Interviewer: The target is a phage tail assembly protein from Nevskia sp.

Target sequence: MKTITGTLRDGITISGKTHLEFELREPTTDDLFEAEDEAGTDTPLKFNGAVIARTLVRCGTFNGPFTFQMIRKLTRRDYVTLSNAMKEAEKLGEG

Starting nanobody, numbered sequentially: EVQLVESGGGLVQTGDSLRLSCAASGSVSNFYDMAWFRQAPGKQRELVARVFSDGYTTYADFAKVRFTISRDTAKQTVYLQMSSLRPEDTAVYYCAVAYRDDQYWGQGTQVTVSS

Co-folded model of the target and the binder:
């Protein structure tokens, strides 16, 4: 299974340390179903955020566990960066 | 509510193998991942290995060759097979999972490796 890597502008701060480099794994259809059960289908920002939380492999030196609360604290720019990376990871599964 | 129970720790000699188990129970069964962390005295807790719901695994560098994580999704149980144990592997090993806004941690199982 392939992953997509990238860099956040503002990052995720955990225990006073800010992490910028991320790695996402390809989501499966099951990840989407579980995110739908978690967030509902009428909340696309929360749905997408749940998929991201389920697929983050690492960020900087932080190796998880990643929670949805960490997604809630992202800047909007970084959320978009992660969302675009997740869409790129889905394309790898299509190929 | 989620409860994690680790087992399988103990005192072993350098070079031995040991298998740790962690069983999850409670109202949530669709965790994002299940992971093993360890903490030696005076050190920060560090990742050993993670297994995601789809079976994807990651390992800390020290664990890549000697340790294997696996998951029984039907039982919500994660295992850590440790081989070629060394004194520096002495630590409390913790099982951890995440779902939604929460992390859940077990109480840990002690692994002690004598020289």
């Amino acid at each position: 299974m392939k992953t997509i890597t990238g860099t956040l502008r503002d990052g995720i701060t955990i225990s006073g340390k800010t992490h910028l480099e991320f790695e996402l794994r390809e989501p499966t259809t099951d990840d989407l179903f579980e995110a739908e059960d978690e967030a509902g289908t009428d909340t696309p920002l929360k749905f997408n955020g749940a998929v991201i939380a389920r697929t983050l492999v690492r960020c900087g030196t932080f190796n998880g566990p990643f929670t949805f609360q960490m997604i809630r604290k992202l800047t909007r720019r970084d959320y978009v960066t992660l969302s675009n990376a997740m869409k790129e990871a889905e394309k790898l599964g299509e190929g | 509510e989620v409860q994690l129970v680790e087992s399988g720790g103990g005192l072993v000699q350098t070079g031995d193998s040991l298998r740790l188990s962690c069983a999850a129970s409670g109202s949530v069964s669709n965790f994002y991942d299940m992971a093993w962390f360890r903490q030696a005295p005076g050190k920060q807790r560090e990742l050993v290995a993670r297994v995601f719901s789809d079976g994807y695994t990651t390992y800390a560098d020290f664990a890549k060759v000697r340790f294997t994580i696996s998951r029984d999704t039907a039982k919500q149980t994660v295992y850590l097979q440790m081989s070629s144990l060394r004194p520096e592997d002495t630590a409390v090993y913790y099982c951890a999972v995440a779902y939604r806004d929460d992390q859940y941690w077990g109480q840990g199982t002690q692994v002690t490796v004598s020289s």

Designer: Every structure and binding outcome here is a computational prediction rather than a measurement.

Interviewer: Could glutamate in place of Asp54, with threonine in place of Tyr56, give the binder a tighter hold?

Designer: Yes, a tighter predicted hold, so both CDR2 changes enter the baseline, our best design so far. Glu54 keeps the salt bridge to target Arg25, and its extra length may ease repulsion from target Asp31. Thr56 still meets target Met1 but gives up tyrosine's packing against Arg25 and Val57. Elsewhere, hydrogen bonds to target Glu34 and Asp31 disappear, so the contacts only partly explain the gain, and neither change can take sole credit.

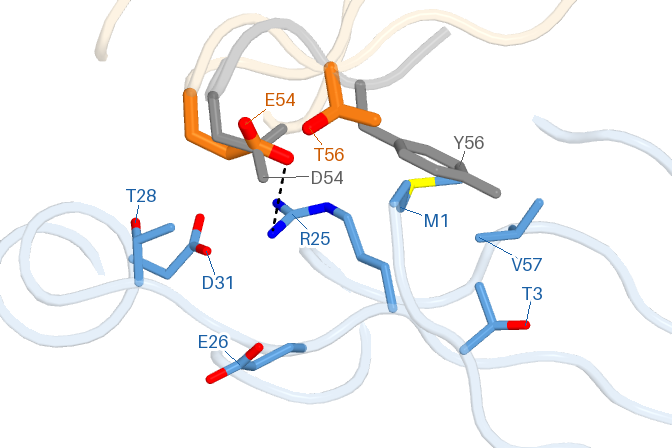
Glutamate in place of Asp54 and threonine in place of Tyr56 near target Met1, Arg25 and Asp31, with old side chains gray, new ones orange and target residues blue. These views use one predicted model apiece and draw its polar contacts as dashes; the description keeps to bonds found in a majority of the models.

Interviewer: Is the variant with tryptophan in place of Thr56 and glutamine in place of Asp101 a stronger binder?

Designer: No, it's predicted to be far weaker, with no reliable placement on the target. In the baseline, Thr56 rests against target Met1, while Asp101 in CDR3 hydrogen-bonds to the backbone of target Gln69. Added bulk or lost charge could be responsible.

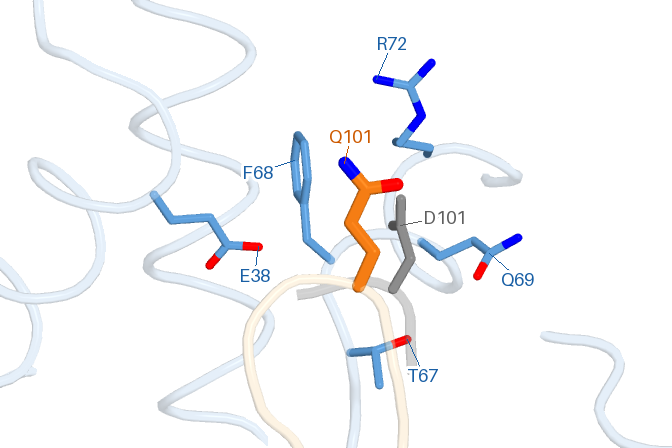
Glutamine in place of Asp101, near target Gln69 and Arg72.

Interviewer: With leucine in place of Phe31 and lysine in place of Arg100, does the binder bind more tightly than the baseline?

Designer: No; modelled binding is much weaker, and the new contacts are uncertain. Phe31 in CDR1 only grazes target Arg54. Arg100 lies against target Glu38 and shares a backbone hydrogen bond with Phe68. Lysine preserves the charge, so the loss may involve arginine's flat guanidinium group or phenylalanine's support of its own loop.

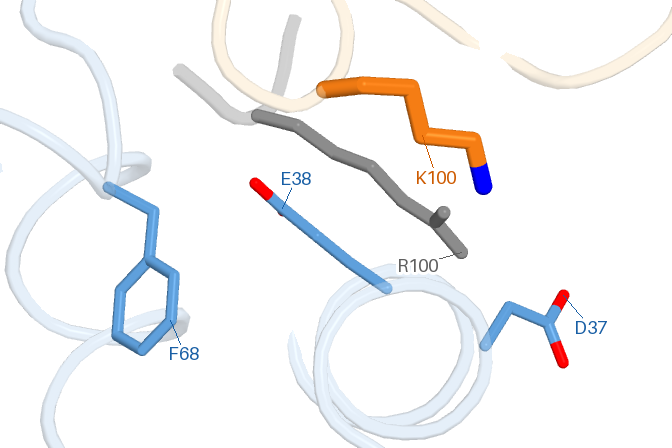
Lysine in place of Arg100, near target Glu38 and Phe68.

Interviewer: Would you keep or drop threonine in place of Ser53 with glycine in place of Arg100?

Designer: Drop them; predicted binding suffers. Ser53's hydrogen bond to target Arg54 gives way to glancing contacts. Gly100 keeps the backbone bond to target Phe68 but has no side chain to lay against Glu38. Contacts gained elsewhere with target Glu34, Glu38 and Arg72 apparently fail to compensate.

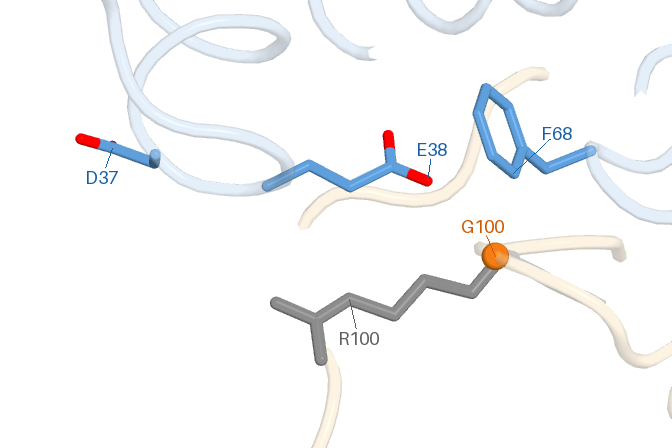
Glycine in place of Arg100, near target Glu38 and Phe68.

Interviewer: Should asparagine in place of Arg50 and tyrosine in place of Asp101 go into affinity maturation?

Designer: No; together they seem to undermine modelled binding severely, leaving no dependable complex. Arg50 in CDR2 hydrogen-bonds to the target backbone at Leu56, Val57 and Asn63, a span asparagine probably cannot cover. Tyrosine also removes the carboxylate facing target Gln69.

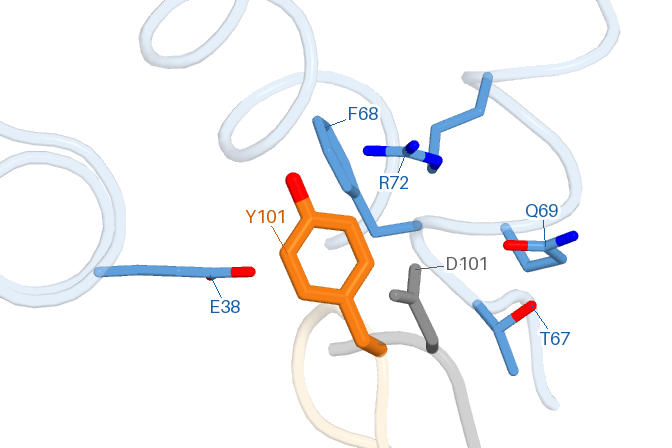
Tyrosine in place of Asp101, overlaid on the baseline pose near target Gln69 and Arg72.

Interviewer: Will the target be bound less tightly with aspartate in place of Val97 and serine in place of Asp101?

Designer: Yes, far less tightly in the prediction, which finds no convincing fit. Val97 only brushes target Pro65, so a charge there may instead disturb the base of CDR3. Serine may also be too short to reach the backbone of target Gln69.

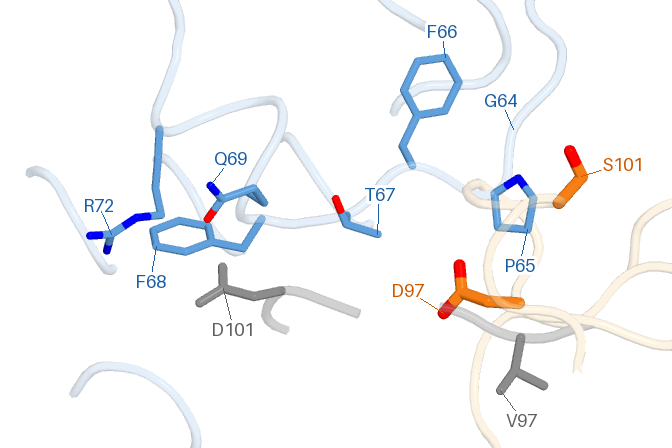
Aspartate in place of Val97 and serine in place of Asp101, overlaid on the baseline pose near target Pro65 and Gln69.

Interviewer: Could isoleucine in place of Arg50 give a tighter hold?

Designer: No, the computed hold is far looser, with no trustworthy binding position. This step isolates Arg50. Isoleucine's side chain cannot donate hydrogen bonds, which suggests that arginine's bonds to the backbone of target Leu56, Val57 and Asn63 anchor the interface.

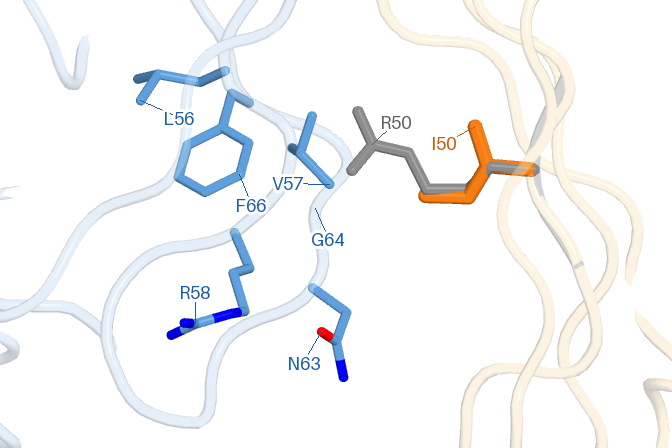
Isoleucine in place of Arg50, overlaid on the baseline pose near target Leu56, Val57 and Asn63.

Interviewer: Is the binder stronger with aspartate in place of Glu54 and glutamate in place of Gln103?

Designer: No, it's expected to be much weaker, and its placement is unresolved. Aspartate shortens the side chain paired with target Arg25, though the starting design makes that bridge with aspartate. Gln103 in CDR3 donates a hydrogen bond to the backbone of target Pro65, which charged glutamate cannot do.

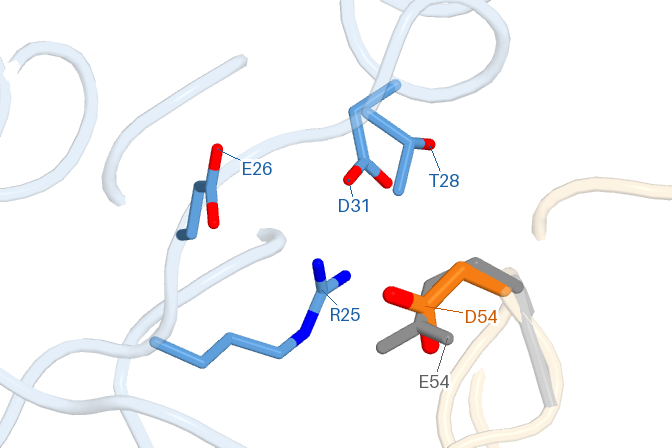
Aspartate in place of Glu54, overlaid on the baseline pose near target Arg25 and Asp31.

Interviewer: Does the variant with isoleucine in place of Tyr99 bind more tightly than the baseline?

Designer: No; predicted binding is far weaker, without a clear bound arrangement. Tyr99 makes no consistent target contact in this baseline, so contacts don't explain it. Isoleucine branches close to the backbone and might reshape CDR3.

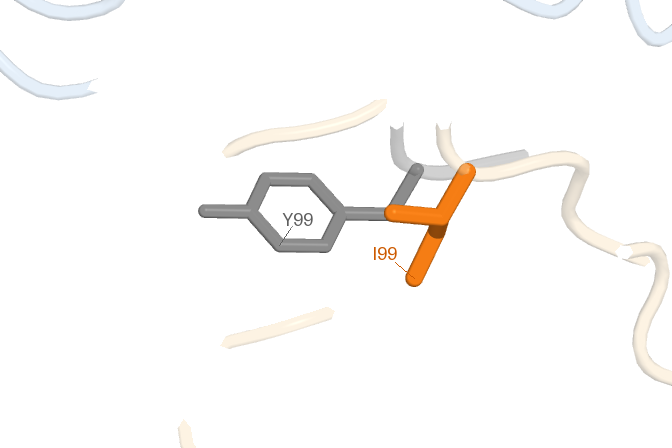
Isoleucine in place of Tyr99, overlaid on the baseline pose with no target residue close enough to show.

Interviewer: Would you keep aspartate in place of Phe31 with tryptophan in place of Ala96?

Designer: Drop them; computed binding suffers badly, and no reliable complex emerges. The original residues only skim target Arg54 and Pro65, respectively. A new charge in CDR1 or a bulky ring at the base of CDR3 may disrupt the binder's own packing.

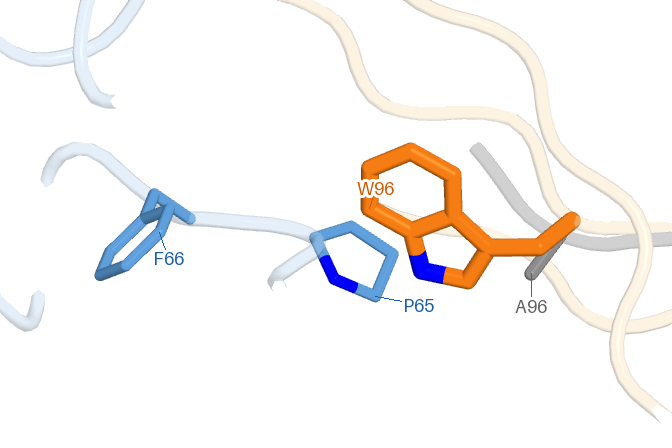
Tryptophan in place of Ala96, overlaid on the baseline pose near target Pro65 and Phe66.

Interviewer: Should serine in place of both Glu54 and Asp101 go into affinity maturation?

Designer: No; predicted binding falls sharply, and the docking becomes uncertain. Short, neutral serine cannot reproduce Glu54's salt bridge to target Arg25, and it may miss Asp101's bond to target Gln69. This step cannot separate those effects.

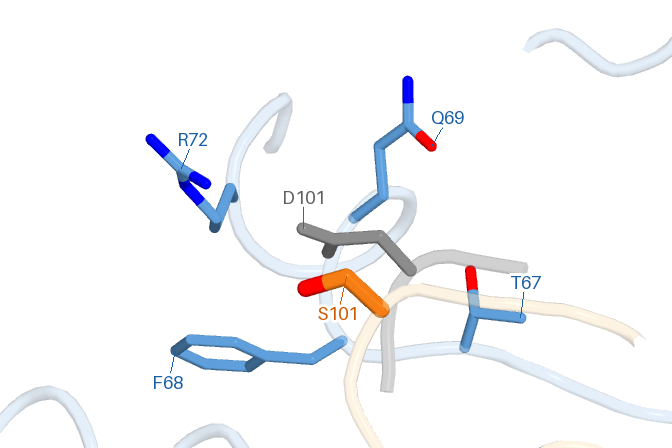
Serine in place of Asp101, near target Gln69 and Arg72.

Interviewer: Will the target be bound less tightly with phenylalanine in place of Tyr32 and methionine in place of Arg50?

Designer: Yes, much less tightly as modelled, with no credible fit. Tyr32 in CDR1 nestles against target Glu38, Ala53, Arg54 and Thr67, and hydrogen-bonds to Glu38. Phenylalanine keeps the ring and methionine much of arginine's length, but both lack the original hydrogen-bond donors.

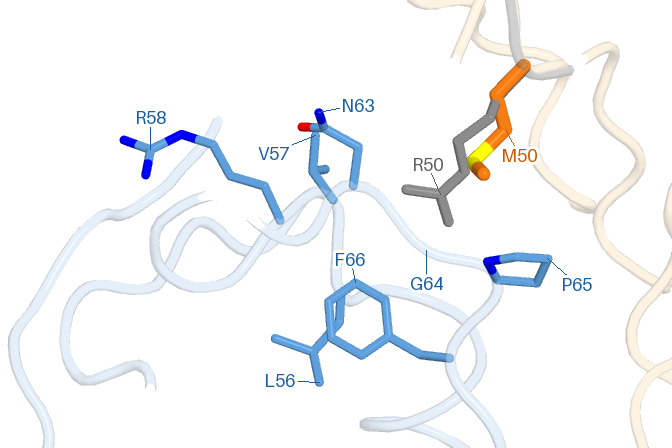
Methionine in place of Arg50, overlaid on the baseline pose near target Leu56, Val57 and Asn63.

Interviewer: Could valine in place of Thr56 and aspartate in place of Ala96 tighten the hold?

Designer: No, the predicted hold is far looser and the geometry unclear. Valine resembles threonine in shape and could plausibly still meet target Met1. Aspartate puts a charge where alanine lightly touches the target's nonpolar Pro65, which may be costlier, though neither change is tested alone.

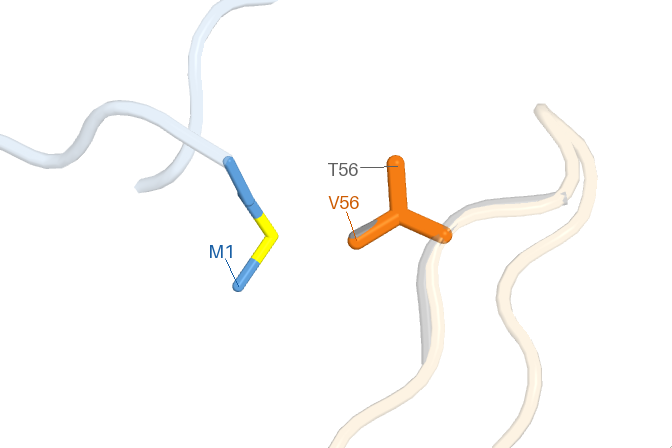
Valine in place of Thr56, overlaid on the baseline pose near target Met1.

Interviewer: Do aspartate in place of Glu54 and asparagine in place of Asp101 make a stronger binder?

Designer: No, a much weaker one by prediction, with no settled placement. Both changes are conservative, but one shortens the reach toward target Arg25 and Thr28, and the other removes the charge beside target Gln69. Reach, charge or both may matter.

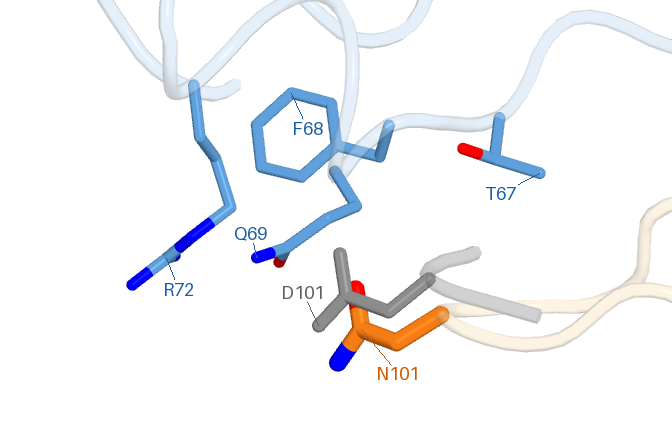
Asparagine in place of Asp101, overlaid on the baseline pose near target Gln69 and Arg72.

Interviewer: With glutamate in place of Arg50 and valine in place of Ala98, is binding tighter than the baseline's?

Designer: No; computed binding is far weaker, and the new contacts can't be trusted. Glutamate would offer negative charge to the target backbone oxygens that accept Arg50's hydrogen bonds. Valine may also crowd the spot where Ala98 meets target Pro65.

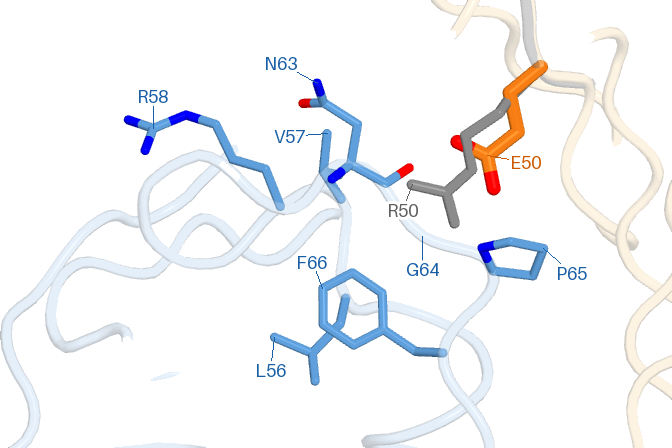
Glutamate in place of Arg50, overlaid on the baseline pose near target Leu56, Val57 and Asn63.

Interviewer: Would you keep or drop serine in place of Asp33?

Designer: Keep it; predicted binding improves greatly, and it joins Glu54 and Thr56 in the baseline. Asp33 in CDR1 hardly reaches target Pro65, and serine has no persistent target contact, so the benefit looks indirect. Perhaps it avoids burying an unpaired charge. Binder Asn30 regains its hydrogen bond to target Glu34, while Arg50 and Glu54 settle against target Val57 and Asp31, respectively. However, Arg50's bond to target Leu56 and Ala98's packing against target Pro65 are lost.

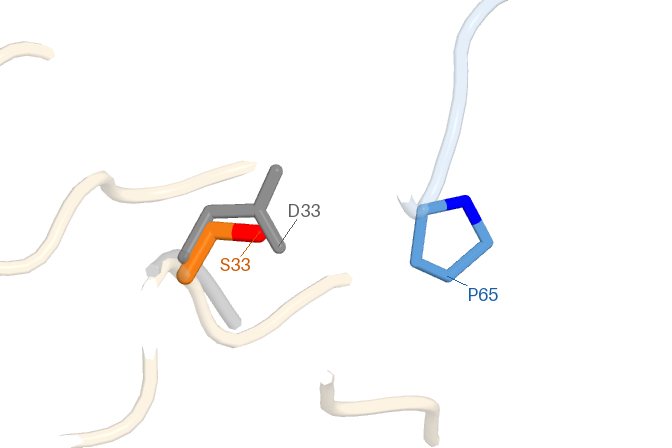
Serine in place of Asp33, near target Pro65.

Interviewer: Should phenylalanine in place of Tyr32 and leucine in place of Phe52 go into affinity maturation?

Designer: No; they seem to undermine modelled binding heavily, leaving no well-defined complex. Phenylalanine lacks the hydroxyl that bonds to target Glu38, while leucine removes the flat CDR2 ring lying against target Arg25 and Val57. Either loss could be decisive.

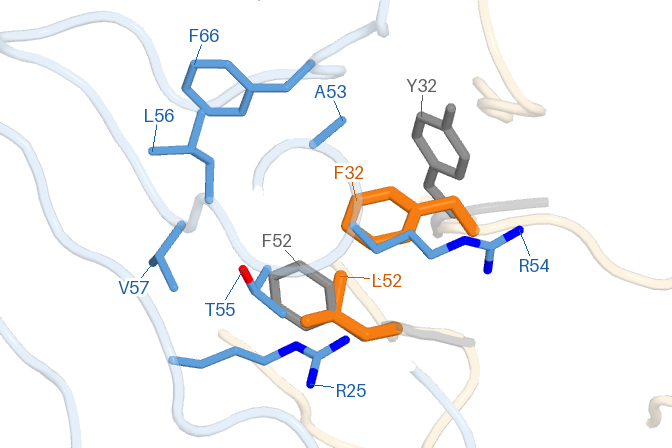
Phenylalanine in place of Tyr32 and leucine in place of Phe52, overlaid on the baseline pose near target Arg25, Arg54 and Val57.

Interviewer: Will the target be bound less tightly with proline in place of Ser53 and threonine in place of Asp101?

Designer: Yes, the prediction is far looser binding with an uncertain orientation. Ser53 now only brushes target Asp30, Asp31 and Arg54, but proline could distort CDR2. In this baseline Asp101 bonds to target Gln69 and also forms a salt bridge with Arg72, which neutral threonine cannot preserve.

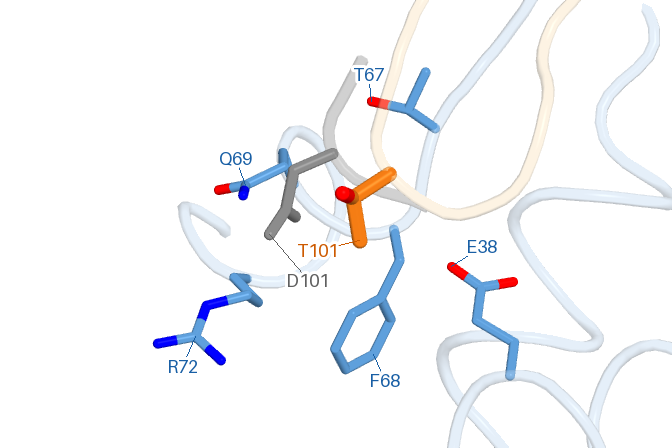
Threonine in place of Asp101, near target Gln69 and Arg72.

Interviewer: Could methionine in place of Tyr99 and alanine in place of Gln103 give a tighter hold?

Designer: Yes, a tighter predicted hold, and both enter the baseline. Met99 trades tyrosine's packing against target Glu38 for light contact with Thr67 and Phe68. Ala103 stays against target Pro65 without glutamine's hydrogen bond. Elsewhere, packing appears at target Phe68, Asp30 and Arg25, while hydrogen bonds to Glu34 and the backbones of Glu38 and Gln69 disappear. A closer overall fit may outweigh those losses, but the two changes' contributions can't be separated.

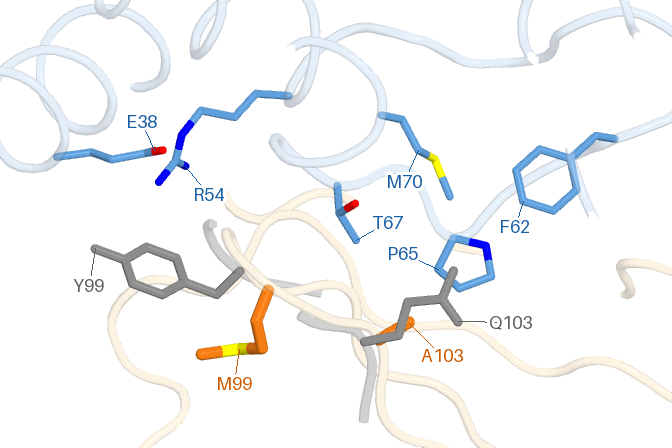
Methionine in place of Tyr99 and alanine in place of Gln103, near target Glu38, Pro65 and Thr67.

Interviewer: Which design comes out best overall?

Designer: The one carrying Ser33, Glu54, Thr56, Met99 and Ala103. It is predicted to bind far better than the start, with a confidently modelled interface.

Its sequence is: EVQLVESGGGLVQTGDSLRLSCAASGSVSNFYSMAWFRQAPGKQRELVARVFSEGTTTYADFAKVRFTISRDTAKQTVYLQMSSLRPEDTAVYYCAVAMRDDAYWGQGTQVTVSS

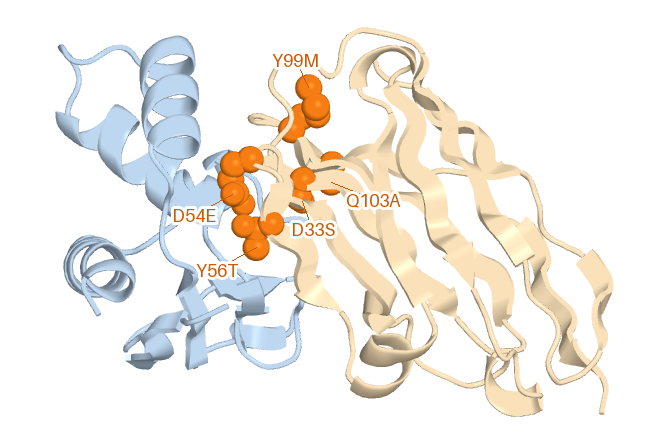
The final complex, with the target pale blue, the binder pale orange and side chains that differ from the start as orange spheres.

Interviewer: What does this target want from a binder?

Designer: The predictions favor arginine at binder position 50, donating hydrogen bonds to the backbone of target Val57 and Asn63. They also favor Tyr32, with its hydroxyl toward target Glu38, and Phe52 against target Arg25 and Val57. Around these, Glu54 pairs with target Arg25, Arg100 meets target Glu38 and Phe68, and Asp101 bonds to target Gln69. Of these positions, only 50 is tested alone.

The target's Pro65 loop appears to suit nonpolar neighbors, supplied by binder Phe37, Ala98, Ala103 and Trp105. Small, neutral serine at binder position 33 gives the clearest predicted gain, while threonine at 56 and flexible methionine at 99 are favored as parts of pairs.

The predictions argue against aspartate at 33, isoleucine at 99 and replacing Arg50. Less directly, they discourage removing Asp101's charge or Tyr32's hydroxyl, and adding acids or bulk at binder positions 96 to 98. Even residues that scarcely meet the target can shift predicted binding sharply.